Side-chain swaps in a minibinder against TsaE

The target is the tRNA threonylcarbamoyladenosine biosynthesis protein TsaE from Flexistipes.

Target sequence: MNYTETTKDINELAEIIEKHKDKLLDNIVLLNGALGAGKTTFVKKFAEAVCSNYTVSSPTFTIMQKYETAANPIYHFDLYRIESIDELEMTGFFEYIDYPGTIFIEWAEKFDIGSFLDNFITISIKQLEDGKRKYVLEVIGGDISVKC

Starting binder sequence: SEELEETLEELIEHFFKKIEEFEELAERIANGDYSEETIEEAERVYRLIIKLFKIIKKVEEKLEELQ

Predicted structure:
């Protein structure tokens, strides 16, 4: 299933996240888009929508961030600087992929991460020329919406 | 695709590297290192080996579908 959303500002992004939150929650989300398209901002706004108070830790410096919430955690991987499967393992990717929580992965296409997974969501973010942003959400596989 | 084949090759190489690491941990345990840390690491590496094997199978199936 595909969903297309266009926003002019950060408030409209919060509305889109609230609309789709239950699909994203406790699932693996691959974030596609050019550098600066708004991938990291999406993760932060999602965290705000799920929990008003959270703490962030980063055991691997800027590569993986863990958002501690009152519910399941949110994990955010940025694979921009990762160049091998060995380095991918060092981020904790293979351990965290099966953990409860929502997992956002930027630059996942570098390793064909979608080919590792049965069920995931892709969010493609494009900044349009008029300053708006286009978000295309695609649900892959049959078992995404389970929140238990 | 050509990129997916390269990814598969790297996954397989990494899988065998982890098997080698597991064998070293198993040898340490056999030689009397029963520390909680060594046993936990052996379990972690074993679980990783299983995950890599499943991923490798999934990627192989996807490559077969592309033929």

All structures here are computer models, and every effect on binding is predicted from them rather than measured.

1. The binder mutant L11Q+K18L ranks far lower than the starting design. On the binder's first helix, L11 originally rests against target I85 and F116, while K18 forms a salt bridge with target E89. The swaps put a polar amide at a hydrophobic contact and remove a charge that complements the target. Either could be costly, but the mutant cannot be placed on the target with confidence, so its contacts are unknown.

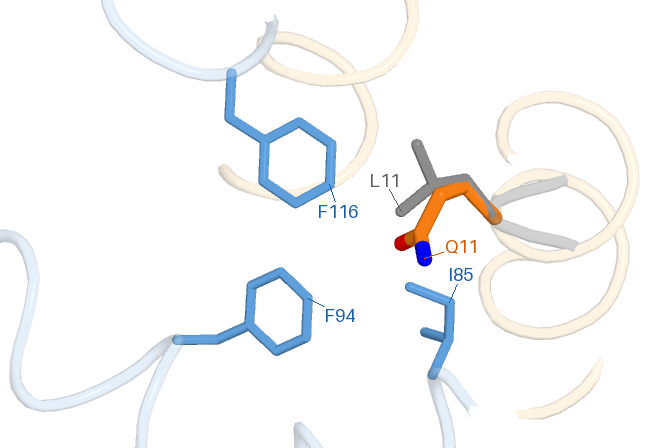
L11Q overlaid on the earlier pose, with the old side chain in gray, the new one in orange, and target I85, F94 and F116 in blue. Throughout, dashed lines are the polar contacts of just the one model drawn; a bond that most other predictions lack is treated as absent in the text.

2. H14W alone brings a large predicted loss. Binder H14, on the first helix, lies against target I85, D86 and E89 and hydrogen-bonds to E89. No reliable pose emerges with tryptophan, which suggests that its fused rings are too bulky for this site.

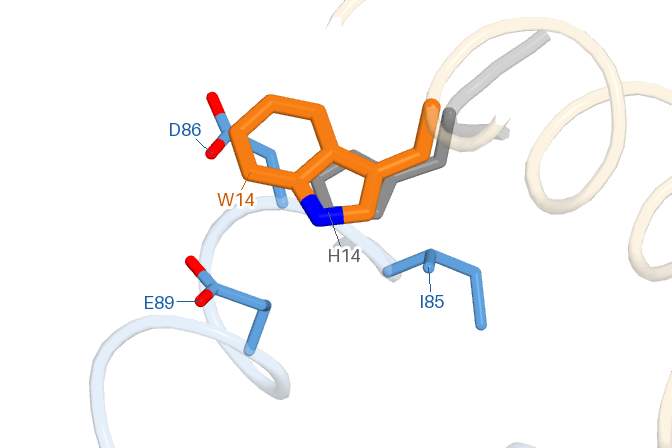
H14W beside target I85, D86 and E89.

3. With L52F, the ranking is essentially unchanged. Binder L52, on the second helix, touches target F94, and phenylalanine extends that reach to I85 and E89. Meanwhile, binder L48 loses its contact with target F94, so the larger ring may redistribute the packing without improving it. The swap is not kept.

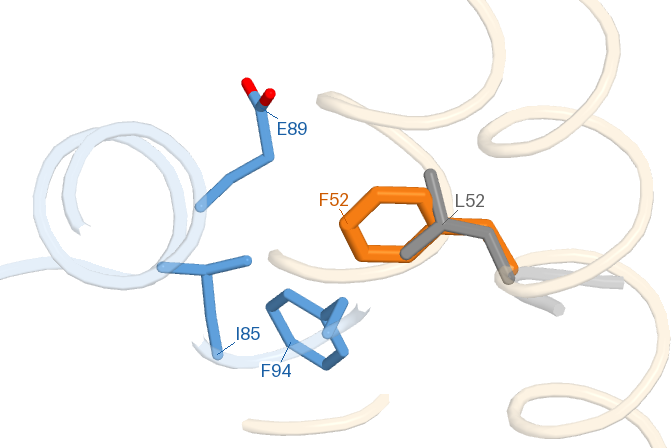
L52F with target I85, E89 and F94.

4. T7S+K18R ranks far lower than the starting design. Binder T7, on the first helix, hydrogen-bonds to target D112 and leans on F116, while binder K18 pairs with target E89. Serine keeps the hydroxyl and arginine the charge, yet the mutant has no dependable pose. The missing methyl group at position 7 or the broader charged group at 18 could be responsible.

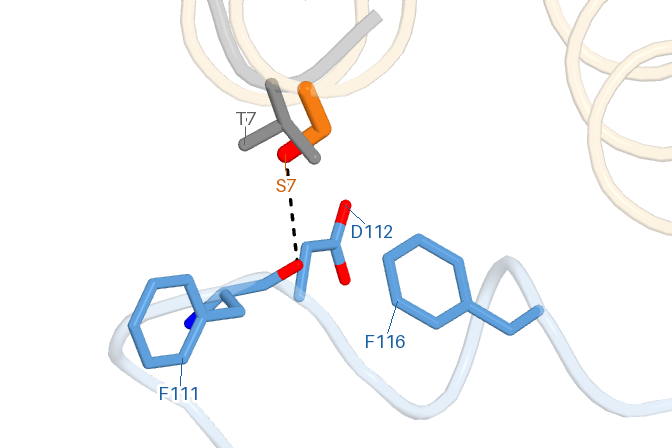
T7S near target F111, D112 and F116.

5. E3M+E10Q gives a predicted gain and becomes the best design so far. On the first helix, binder E3 sits close to the like-charged target D112, whereas methionine only grazes target E109 and K110. Binder Q10 retains the glutamate's packing against target I85 and the hydrogen bond to its backbone. Elsewhere, binder L4 reaches target S115, and binder T7 loses its hydrogen bond to target D112. Both swaps remove negative charge facing an acidic surface, a plausible source of the gain, although their shares cannot be separated.

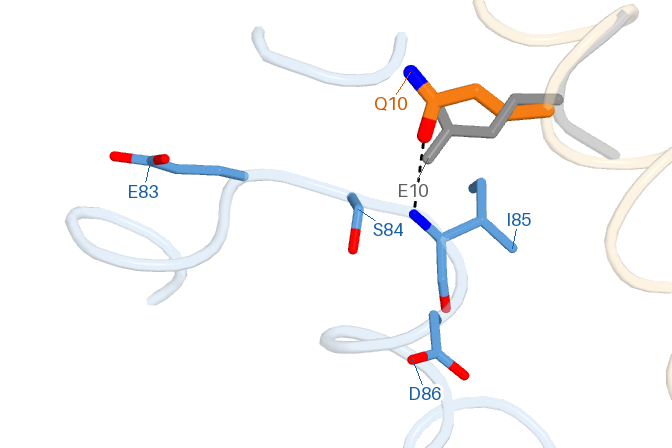
E10Q alongside target E83, S84, I85 and D86.

6. Against this new best design, L4H+R44K+I55L shows a large predicted loss. Binder position 4 exchanges packing against target D112 and S115 for a hydrogen bond to D112. On the second helix, the salt bridge from binder position 44 moves from target E89 to E95, and binder L55 touches target F94 and F116 just as isoleucine does. Lost nonpolar packing or altered side-chain shape may matter, but the contacts do not readily explain so large a drop.

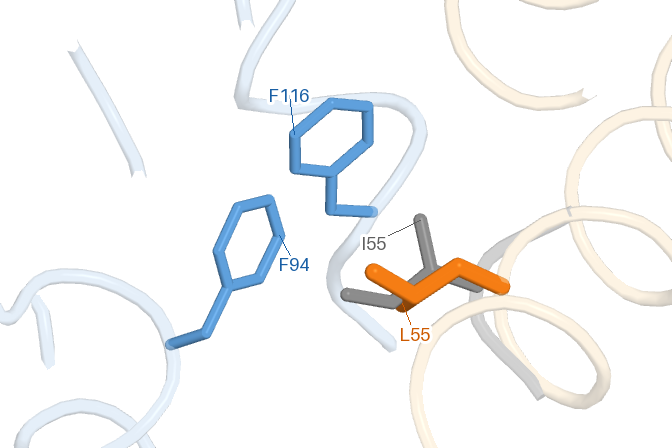
I55L against target F94 and F116.

7. L11I+H14E+K58Q ranks lower than the best design so far. Binder I11 keeps leucine's contacts with target I85 and F116. Binder Q58 replaces a salt bridge to target D118 with hydrogen bonds to D118 and the backbone of F116. The clearest liability is binder E14, which brings a negative charge close to target D86 and E89. Repulsion probably contributes, though the other swaps may also have a cost.

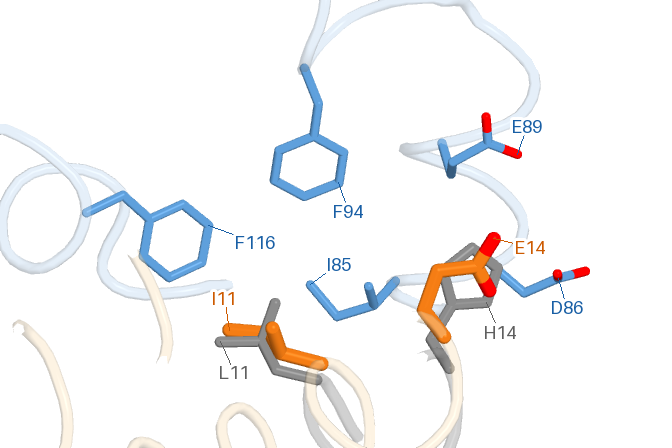
H14E and L11I with target I85, D86, E89, F94 and F116.

8. A large predicted loss follows from L11K+K51R+K62H. Before the swaps, binder L11 meets target I85 and F116, binder K51 bonds to the backbone of target F94 and pairs with D98, and binder K62 touches target S115. The mutant's placement is uncertain. Burying a charge among nonpolar side chains is usually expensive, which makes K11 a reasonable suspect among the three.

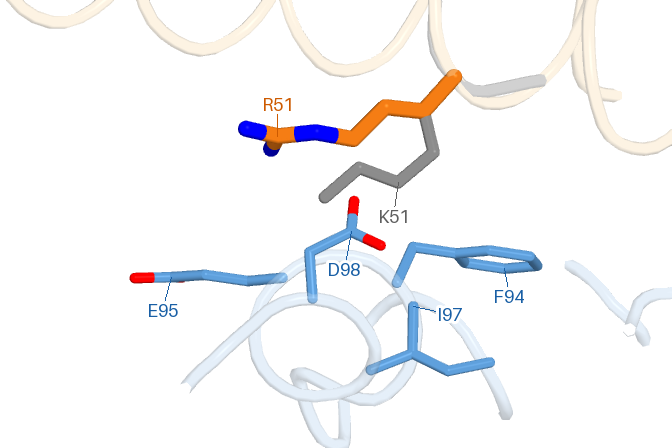
K51R superimposed on the earlier pose, near target F94, E95, I97 and D98.

9. L4Y+H14E+L52M ranks far lower. Binder Y4 preserves the contacts with target D112 and S115, but binder M52 only brushes target F94, against which leucine packs. Binder E14 again faces the carboxylates of target D86 and E89. Charge repulsion and looser hydrophobic packing may combine here.

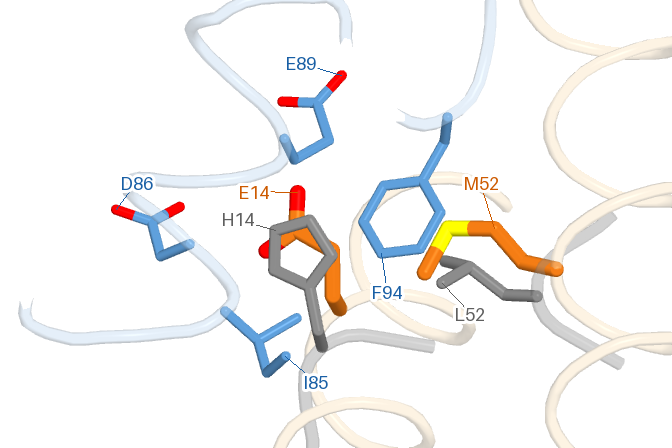
H14E and L52M among target I85, D86, E89 and F94.

10. A30G leaves the ranking about level and is not carried forward. Neither alanine nor glycine at this position on the binder's first helix makes a lasting contact with the target. Glycine generally destabilizes helices, but no such cost is evident in this prediction.

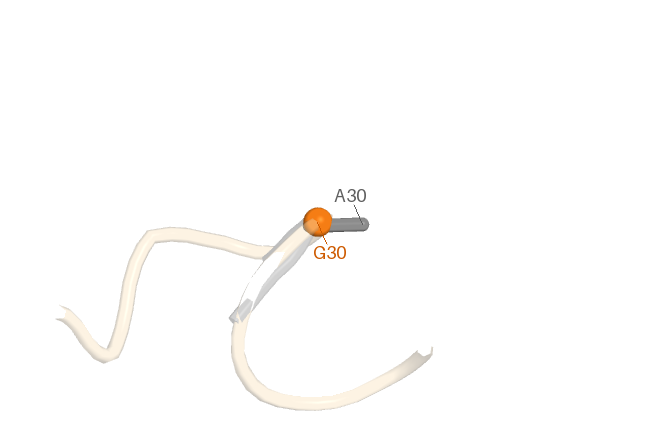
A30G, with no target residue close enough to be drawn.

11. For T7V+K18Y+V59Q, the result is a large predicted loss. In the best design so far, binder T7 touches target F116, binder K18 pairs with target E89, and binder V59 lies against target S115 and F116. Tyrosine cannot supply that salt bridge, and glutamine puts a polar group where valine meets an aromatic ring. Without a trustworthy pose, the loss cannot be traced to any one swap.

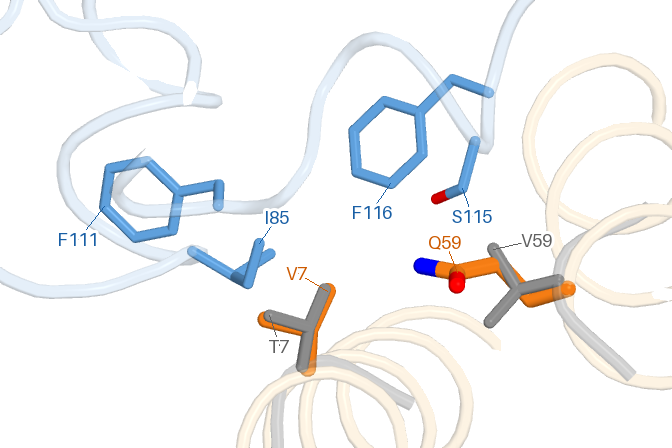
T7V and V59Q with target I85, F111, S115 and F116.

12. H14Y, on its own, ranks far lower. Tyrosine keeps histidine's contacts with target I85, D86 and E89 and hydrogen-bonds to E89. However, binder K18 and R44 both lose their salt bridges to that same glutamate. The larger ring appears to gain its bond at its neighbors' expense, and, as with tryptophan, bulk seems poorly tolerated here.

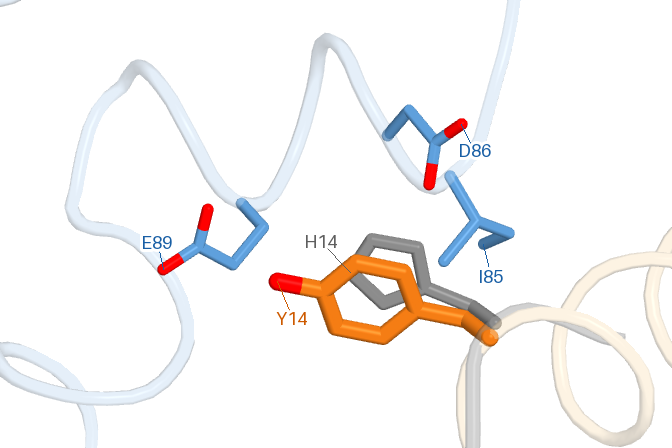
H14Y next to target I85, D86 and E89.

13. T7E+H14A+L48G produces a large predicted loss. The original binder residues touch target F116 from position 7, target I85, D86 and E89 from position 14, and target E89 and F94 from position 48. No convincing arrangement is found for the mutant. It adds negative charge near an acidic surface, trims two packing side chains and puts a flexible glycine in the second helix, any of which could hurt.

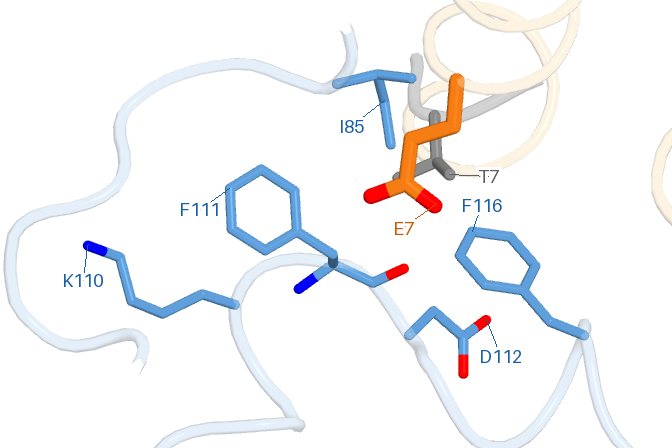
T7E near target I85, K110, F111, D112 and F116.

14. H14V ranks higher and is added to the best design so far. Valine touches the same target residues as histidine: I85, D86 and E89. Around it, binder T7 gains contact with target I85 and binder K18 settles against target E89, although binder L4 loses target S115 and binder R44 loses its bridge to target E89. A compact nonpolar side chain may let the first helix seat more closely, which also fits the losses with tryptophan and tyrosine.

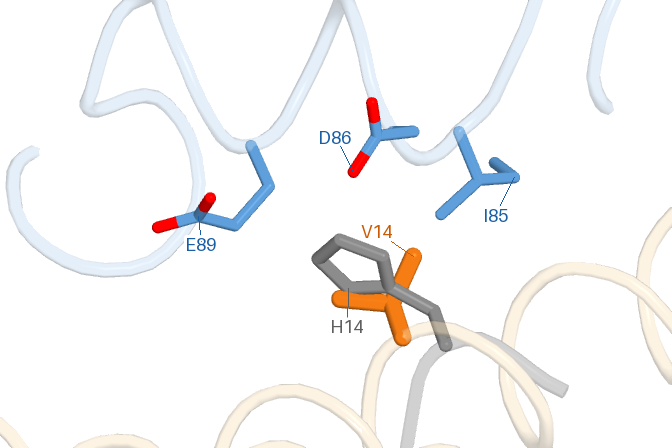
H14V facing target I85, D86 and E89.

15. L11K+K17G carries a large predicted loss. Binder L11 now nestles among target I85, F94 and F116, and binder K17 forms a salt bridge with target D86. The mutant's contacts cannot be assigned reliably. Lysine again seems ill suited to the hydrophobic patch, but glycine also removes a charge pair and may loosen the helix.

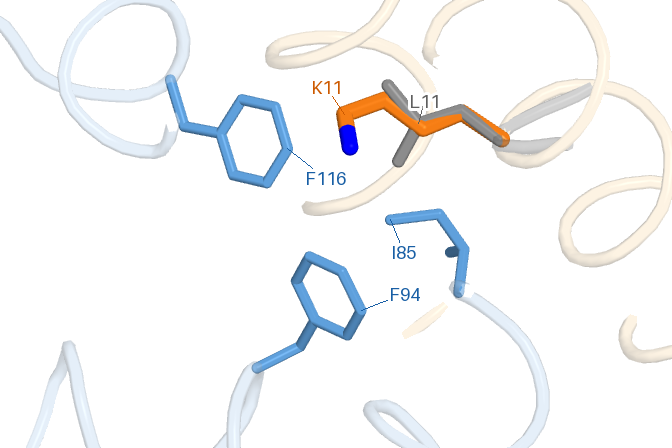
L11K laid onto the earlier pose, beside target I85, F94 and F116.

16. T7V+L52F+K58N yields a predicted gain, and all three swaps are kept. Binder V7 adds target F111 to threonine's contacts with I85 and F116, and binder F52 reaches target E89 as well as F94. Binder N58 gives up the salt bridge to target D118, but lies against target F116 and hydrogen-bonds to its backbone and to D118. Binder K54 takes over the salt bridge. Since L52F alone is neutral in the starting design and T7V also appears in a losing mutant, the gain can be credited only to the combination.

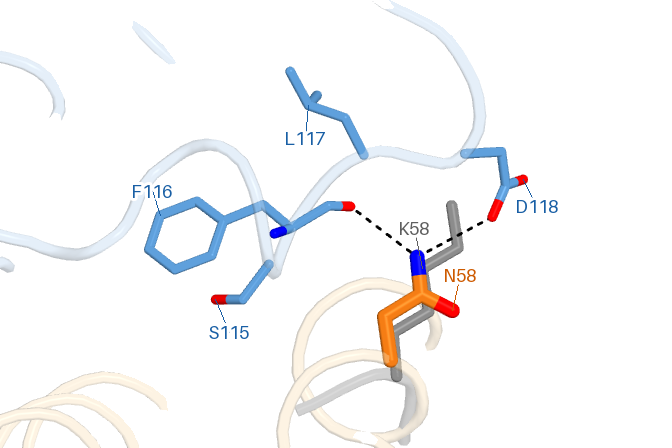
K58N with target S115, F116, L117 and D118.

17. L11G+R44F+L48F ranks far lower than the best design so far. Glycine removes the binder side chain that meets target I85, F94 and F116. Binder F44 cannot make arginine's salt bridge to target E95, and binder F48 adds bulk where leucine fits against target F94 and E95. Each is a plausible cause, but the mutant's pose is too uncertain to distinguish them.

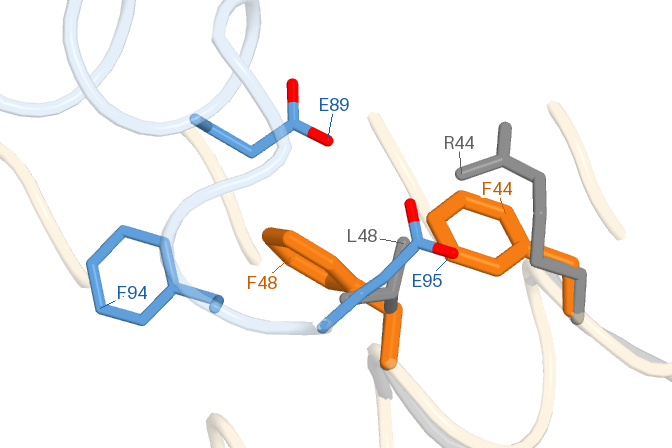
L48F and R44F overlaid on the earlier pose, with target E89, F94 and E95.

The best design overall is mutant 16, which carries E3M+T7V+E10Q+H14V+L52F+K58N. It ranks far higher than the starting design, and its interface is predicted with confidence.

Final binder sequence: SEMLEEVLEQLIEVFFKKIEEFEELAERIANGDYSEETIEEAERVYRLIIKFFKIIKNVEEKLEELQ

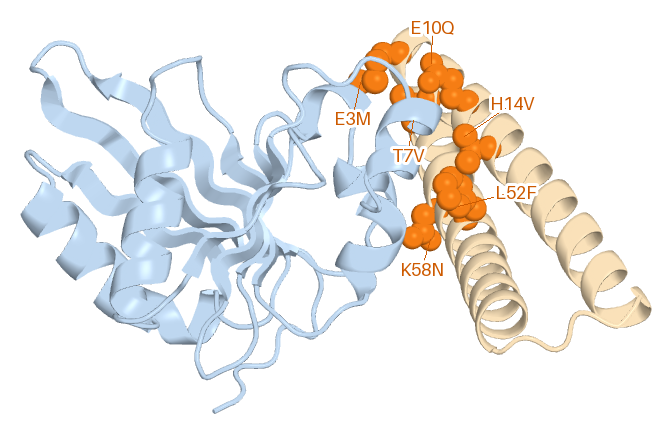
The final complex, with the target in pale blue, the binder in pale orange, and the side chains that differ from the start as orange spheres.

The predictions favor a binder whose two helices cover the target's hydrophobic patch of I85, F94, F111 and F116. Binder V7 and L11 do this from the first helix, and L48, F52, I55 and V59 from the second. Leucine is the best-supported choice at position 11, since every mutant that replaces it ranks lower, although each also carries other swaps. At position 14, where single swaps give the clearest evidence, compact valine is preferred to histidine, and large aromatic rings are strongly disfavored.

Around the patch the target is acidic, and the favored binder side chains are positive or neutral. Binder K17, K18, R44, K51, K54 and K62 pair with target D86, E89, E95, D98, D118 and D112, respectively. The amides of binder Q10 and N58 hydrogen-bond to the target backbone, and binder M3 offers an uncharged surface to target F111 and D112. The predictions argue against acidic residues at binder positions 3, 7, 10 and 14, against polar groups or glycine in place of the central leucines, and against gaining a hydrogen bond at the price of the salt bridges to target E89.